User: The target is ribonuclease VapC from Bdellovibrio sp.

Target sequence: MVVDSSVWIELLSGGPLQSRCQTAIQRQTLRVPTLVLFEVYRKLKGKISEDMAMEAVAALSRYEVLDLTREVAMLAGDFSLEYQLGMADAMVLAHARHLNDVLLTLDNDFRSLPGAVLISP

Starting minibinder: NIIDKAKKAKNLKEAISIIIKYFKEGGFGKDAKIAVRVAIFLYRFFPDLSFEEIVESAISAVEFLREYRRRRERRERR

Backbone model:
């Protein structure tokens, strides 16, 4: 399961969907793209502190961290055009597709897309 | 070893004690605070993790953060 930054941020901030996010990742093999680490780091540093951002990235790095490869980058380019996704969304979807895995996300931009599991209100 | 001790931990206080002892015995007592913060973070937000996994992850987090700081210092010297 590739986990989008929206899920991590919901878990860490204690948002209204935190419990559903915990249930969705429970007993799963979790994978974290480096782009998701970027987004978590940036959000926490901007809203809380650099120490919290660094500690969160270090903690999330216990899972399988996925580097952006040429193959994934090209697949993301295809998805960006096909699904009219921004660069970041297309890259996380491409990571999941490249591994024959699912993308877990709270982002409504993924609604009804193949390979995406949307957690919504 | 520390992993075998972590398998026997029954609560967070025992896991924290194992982490602190590891860093003090290794001569890195100042890094114990970071490792404890990571352990508390994992315990609070990832309830599926065993205390063995929490201890392992806390130690790995300190090693990652040491390497990150070392690389940042090299970049600043250029």
């Amino acid at each position: 399961m590739v986990v989008d930054s929206s899920v991590w941020i919901e878990l860490l901030s204690g948002g209204p969907l935190q419990s559903r996010c915990q249930t969705a990742i429970q007993r799963q093999t979790l994978r974290v793209p480096t782009l998701v680490l970027f987004e978590v780091y940036r959000k926490l540093k901007g809203k809380i502190s650099e120490d919290m951002a660094m500690e969160a990235v270090a903690a999330l790095s216990r899972y399988e961290v996925l580097d952006l490869t040429r193959e994934v980058a090209m697949l993301a380019g295809d998805f960006s055009l096909e699904y009219q996704l921004g660069m970041a969304d297309a890259m996380v979807l491409a990571h999941a597709r490249h591994l024959n895995d699912v993308l877990l996300t709270l982002d409504n931009d993924f609604r009804s897309l193949p390979g995406a599991v949307l957690i919504s209100p | 070893n520390i992993i075998d001790k972590a398998k026997k931990a029954k609560n967070l206080k025992e896991a924290i004690s194992i982490i602190i002892k590891y860093f003090k015995e290794g001569g890195f007592g100042k890094d114990a605070k970071i490792a404890v913060r990571v352990a508390i973070f994992l315990y609070r937000f990832f309830p599926d993790l065993s205390f063995e996994e929490i201890v392992e992850s806390a130690i790995s987090a300190v090693e990652f953060l040491r390497e990150y700081r070392r690389r940042r210092e090299r970049r600043e010297r250029r």

Reply: All structures and binding effects here are inferred by computation rather than observed.

User: Binder Leu42, in helix 3, grazes target Ala59 and Arg62. If Leu42 to Val were the only difference, would binding remain the same?

Reply: No, it is predicted to decrease, and no reliable binding pose emerges. Shorter, branched valine may fall short of the target and suit the helix less well. The starting design remains our template, the best design so far.

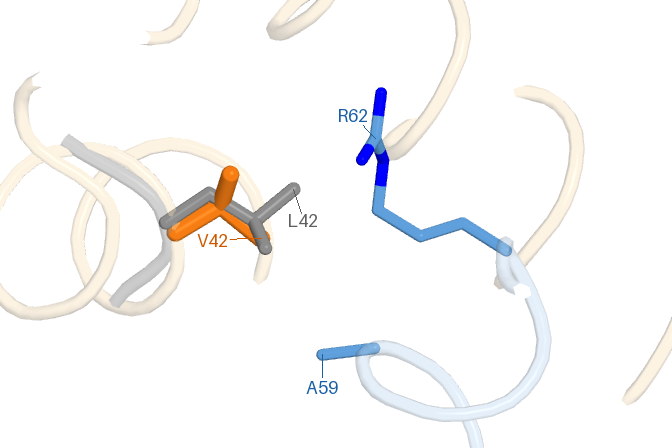
Binder Leu42 to Val beside target Ala59 and Arg62, with the old side chain gray, the new one orange and target residues blue. Here and below, any dashes link polar atoms that lie close in one sampled model; the text goes by what most predictions agree on, which may be fewer bonds.

User: Glu53, in binder helix 4, forms a salt bridge with target Arg62. Briefly: Glu53 to Leu and binding?

Reply: Impairs it, in the prediction, leaving the pose uncertain. Leucine cannot pair with arginine's positive charge, a likely cause.

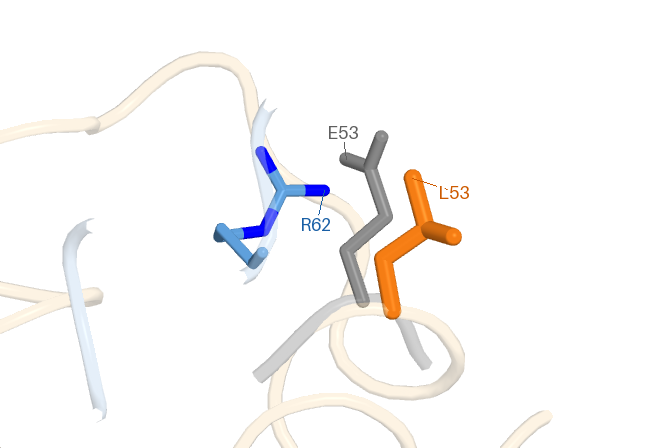
Binder Glu53 to Leu beside target Arg62.

User: Binder Leu49, in a loop, rests against target Arg62. Predict the consequence of Leu49 to Tyr for target engagement.

Reply: Probably weaker engagement, with no dependable pose. A rigid aromatic ring may not fit where leucine does.

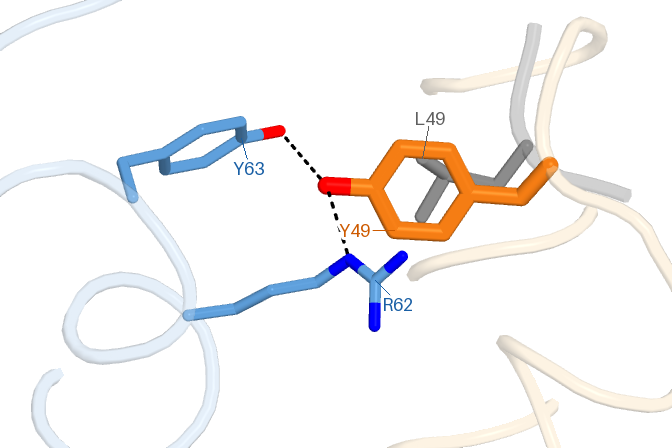
Binder Leu49 to Tyr beside target Arg62 and Tyr63.

User: Would swapping the template for a Leu49 to Arg variant, at that same contact, improve our hit?

Reply: No, a predicted setback, again without a clear pose. Repulsion from target Arg62 may contribute, but both replacements suggest a preference for a compact nonpolar side chain.

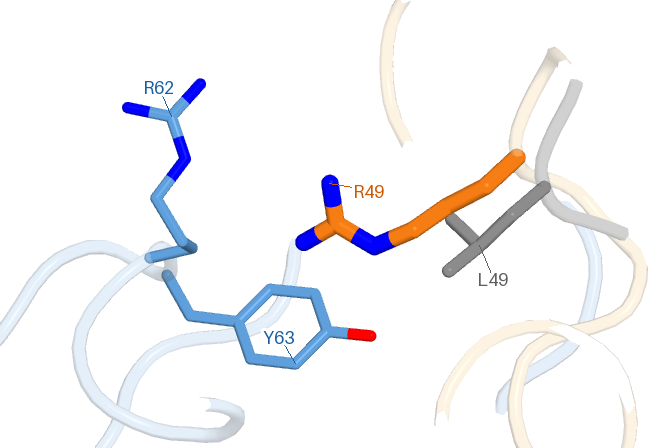
Binder Leu49 to Arg beside target Arg62 and Tyr63.

User: Binder loop residue Asp48 touches target Gln26 and hydrogen-bonds to the Arg27 backbone. Ser57, in helix 4, touches and hydrogen-bonds to target Arg62. What would you anticipate from Asp48 to Glu with Ser57 to Asp?

Reply: A predicted decline, with the placement unresolved. Longer glutamate might misalign the backbone hydrogen bond, but this variant cannot separate the two mutations.

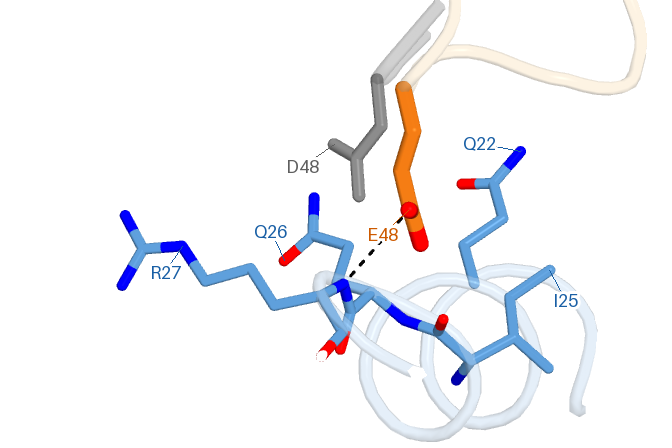
Binder Asp48 to Glu beside target Gln22, Ile25, Gln26 and Arg27.

User: Arg69, in binder helix 4, only brushes target Met54. With Arg69 to Lys alone, would binding stay the same?

Reply: No, it is predicted to increase. Lys69 settles against Met54, perhaps because its slimmer tip lets its hydrocarbon stem approach the methionine. This variant becomes the template.

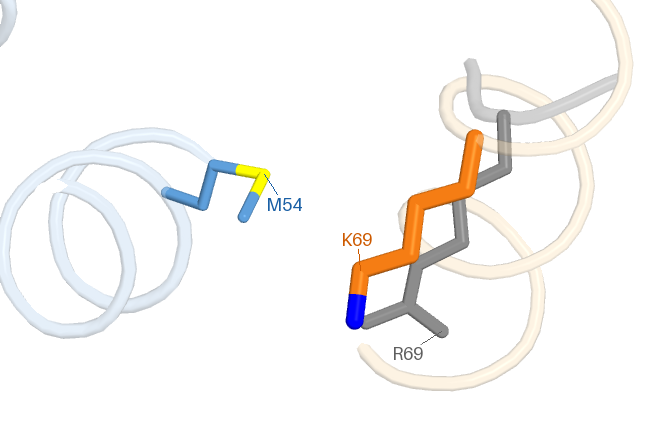
Binder Arg69 to Lys beside target Met54.

User: Phe41, in binder helix 3, lies against target Leu12, Ala56 and Ala59. Briefly: Phe41 to His?

Reply: It is expected to impair binding. His41 merely skims target Met52. Binder Leu42 loses contact with Ala59, although the backbone of binder Arg44 gains a hydrogen bond to target Gln22. Polar histidine probably suits this greasy patch poorly.

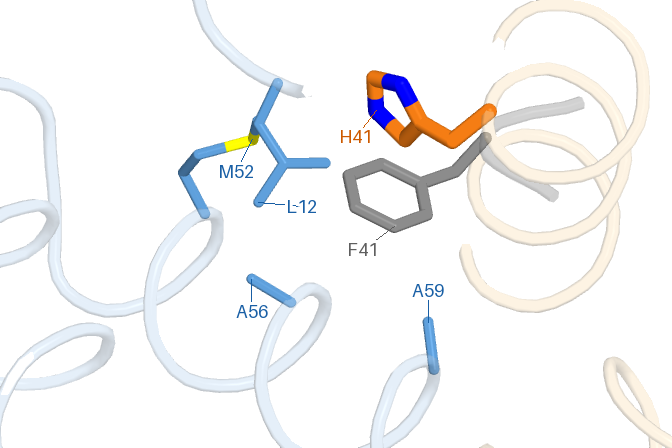
Binder Phe41 to His beside target Leu12, Met52, Ala56 and Ala59.

User: Ala61, in binder helix 4, sits against target Ala58. Predict the consequence of Ala61 to Val.

Reply: Probably much weaker engagement, and no credible pose. Two facing alanines let helices approach closely, so valine's extra methyl groups may hold them apart.

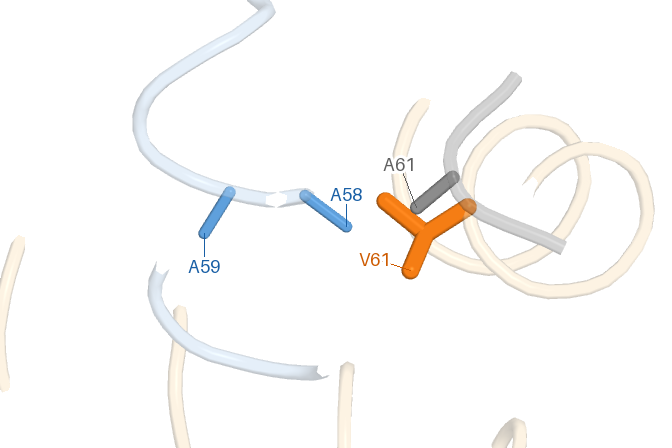
Binder Ala61 to Val beside target Ala58 and Ala59.

User: Back to binder Phe41, against target Leu12, Ala56 and Ala59. Would Phe41 to Met improve our hit?

Reply: Yes, a large predicted improvement, making this the template. Met41 contacts target Leu12, Met52, Glu55 and Ala56. Binder Val38 now reaches Ala59, Leu65 reaches Glu55, and the Phe45 backbone hydrogen-bonds to Gln22, while Phe46 leaves target Tyr63. Methionine is nonpolar yet flexible, and probably follows this surface better than either ring.

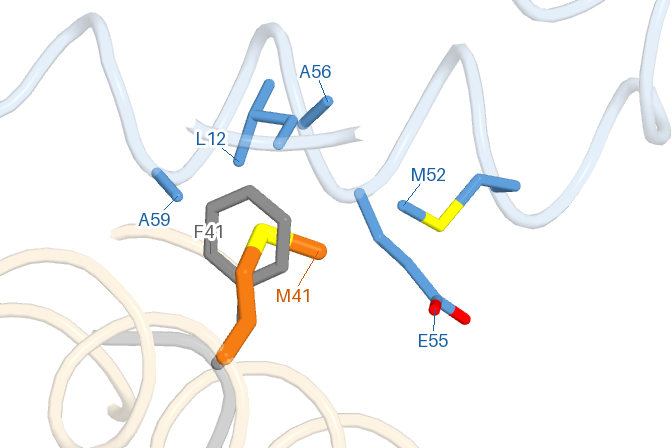
Binder Phe41 to Met beside target Leu12, Met52, Glu55, Ala56 and Ala59.

User: In binder helix 3, Val38 touches target Glu55 and Ala59, and Leu42 touches Ala59. What would you anticipate from Val38 to Ile with Leu42 to Tyr?

Reply: A predicted improvement, and both carry forward into the template. Ile38 touches only Glu55, while Tyr42 lies against Ala59 and Arg62 and hydrogen-bonds to the Ala59 backbone. Binder Phe45 gains target Gln18 but loses its bond to Gln22, Phe46 regains Tyr63, and Pro47 meets Gln26. Tyrosine's reach and hydroxyl plausibly help, though neither mutation can be credited alone.

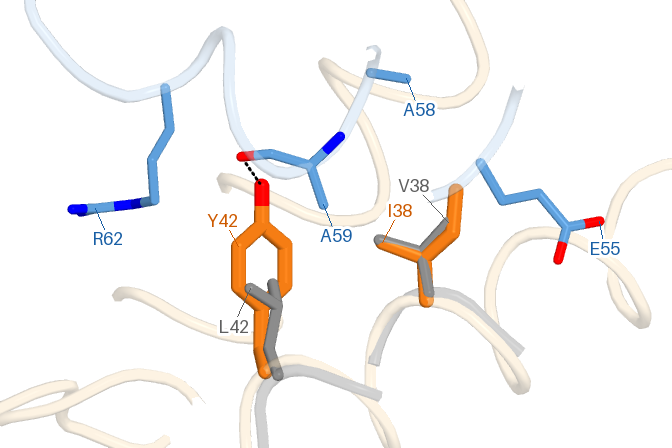
Binder Val38 to Ile and Leu42 to Tyr beside target Glu55, Ala58, Ala59 and Arg62.

User: Binder Ser57 hydrogen-bonds to target Arg62. With only Ser57 to Asp, would binding remain the same?

Reply: Yes, about the same in the prediction, so the template stands. Asp57 touches Arg62 and forms a salt bridge, while binder Phe45 loses target Gln18. Arg62 already pairs with binder Glu53, so another acid may add little. This casts suspicion on Asp48 to Glu in the earlier pair, although the template has since changed.

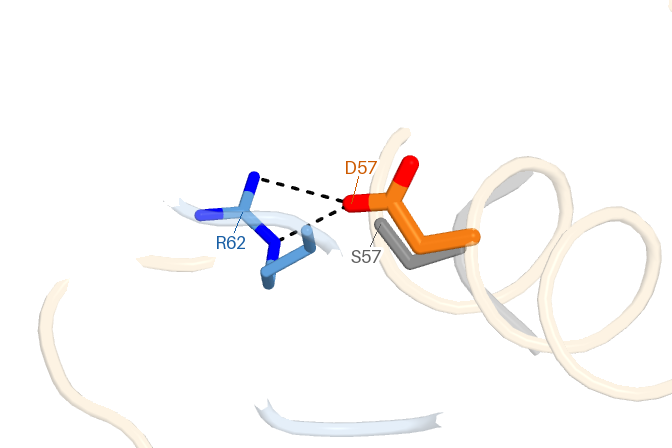
Binder Ser57 to Asp beside target Arg62.

User: Phe45, in binder helix 3, contacts target Leu12 and Gln18. Briefly: Phe45 to His?

Reply: Essentially no predicted effect, and the template keeps Phe45. His45 retains Leu12 and hydrogen-bonds to target Gln18 and the Leu11 backbone. Those bonds may just offset the cost of taking a polar ring out of water.

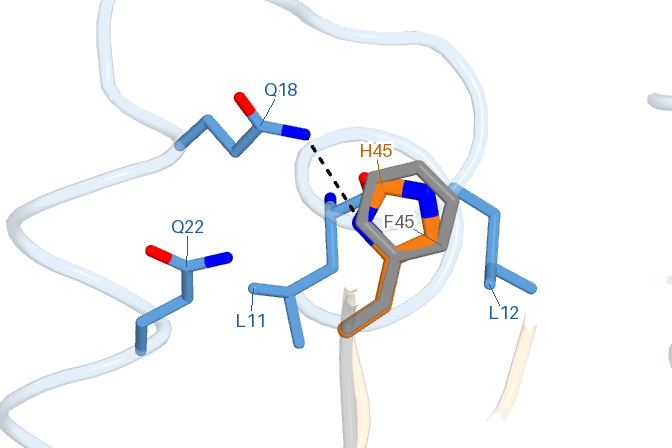
Binder Phe45 to His beside target Leu11, Leu12, Gln18 and Gln22.

User: Binder Ala61 still faces target Ala58. Predict the consequence of Ala61 to Ile.

Reply: Probably far weaker engagement, with no trustworthy pose. Like valine, isoleucine seems too bulky for the gap.

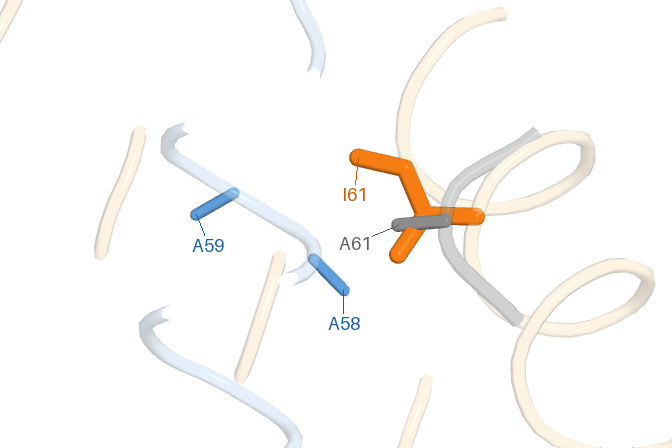
Binder Ala61 to Ile beside target Ala58 and Ala59.

User: Binder Tyr42 touches target Ala59 and Arg62 and hydrogen-bonds to the Ala59 backbone. Would Tyr42 to Trp improve our hit?

Reply: No, a large predicted setback. Trp42 spreads across target Ala59, Leu60, Arg62 and Tyr63 but lacks that hydrogen bond. The binder's Phe45 backbone bonds to Gln22 again, yet Met41 loses target Met52, Glu55 and Ala56. The larger ring probably pries Met41 out of its seat.

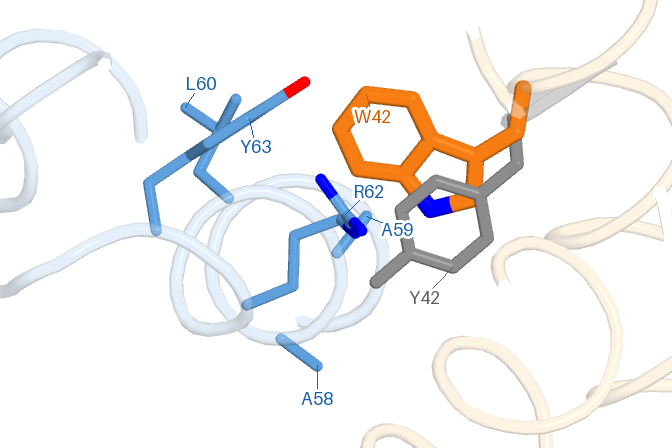
Binder Tyr42 to Trp beside target Ala58, Ala59, Leu60, Arg62 and Tyr63.

User: Arg37, in binder helix 3, forms a salt bridge with target Glu55, and binder Ala61 meets Ala58. What would you anticipate from Arg37 to Tyr with Ala61 to Met?

Reply: A steep predicted decline, without a settled pose. Crowding at position 61 would match the valine and isoleucine results, but the charge pair is removed too, and their shares are unknown.

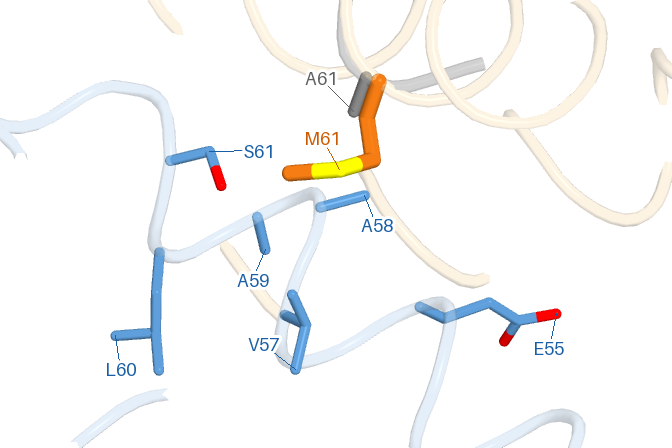
Binder Ala61 to Met, with the variant laid onto the earlier design's pose, beside target Glu55, Val57, Ala58, Ala59, Leu60 and Ser61.

User: Binder Glu53 pairs with target Arg62, and Leu65, also in helix 4, lies against target Met54, Glu55 and Ala58. With Glu53 to Gln and Leu65 to Glu, would binding remain the same?

Reply: No, it is predicted to fall sharply. Gln53 holds no stable contact, Glu65 sits near the like-charged target Glu55, and the binder shifts. Its Ile34 loses Glu55, Met41 loses Met52, and Tyr42 loses its bond to Ala59. Instead, binder Arg37 meets Met52, the Tyr43 backbone bonds to Gln22, and Arg44 bonds to the Leu12 backbone. Repulsion and the missing salt bridge may both contribute.

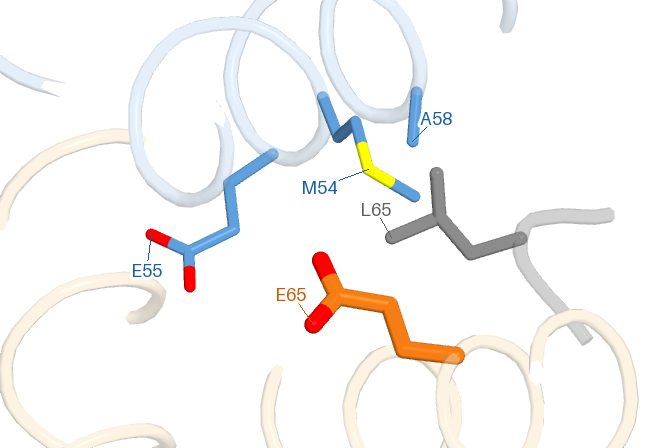
Binder Leu65 to Glu beside target Met54, Glu55 and Ala58.

User: Which design is best overall?

Reply: The template carrying Val38 to Ile, Phe41 to Met, Leu42 to Tyr and Arg69 to Lys. It is predicted to bind far better than the start, with a confidently modelled interface.

Final sequence: NIIDKAKKAKNLKEAISIIIKYFKEGGFGKDAKIAVRIAIMYYRFFPDLSFEEIVESAISAVEFLREYKRRRERRERR

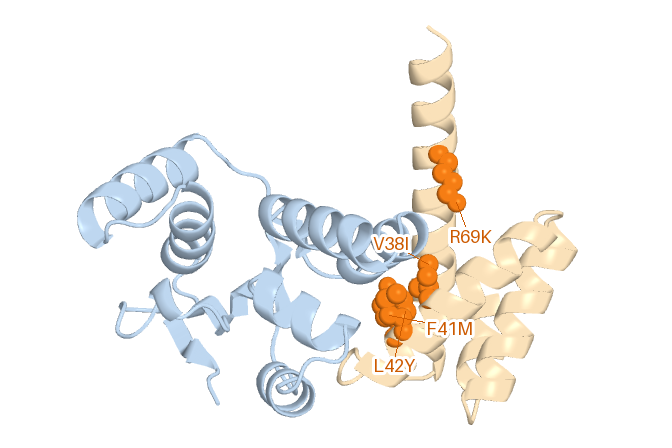
The whole final complex, with the target pale blue, the binder pale orange and side chains that differ from the start as orange spheres.

User: What does this target want from a binder?

Reply: The predictions favor close nonpolar contact bordered by complementary charges. In binder helix 3, they favor flexible methionine at 41, against target Leu12, Met52 and Ala56, and tyrosine at 42, bonding to the Ala59 backbone, alongside Ile38. Position 45 accepts phenylalanine or histidine.

In binder helix 4, they favor tiny alanine at 61, opposite target Ala58, with Leu65 and Lys69 against Met54. Target Arg62 is best served by binder Leu49, an acid at 53, and serine or aspartate at 57. The modelled interface also retains binder Asp48 at the Arg27 backbone and salt bridges from binder Arg37 to Glu55 and Arg72 to Glu50, though none was changed alone.

The predictions argue against extra bulk at 61, histidine at 41, valine or tryptophan at 42, tyrosine or arginine at 49, losing the charge at 53, and probably an acid near target Glu55.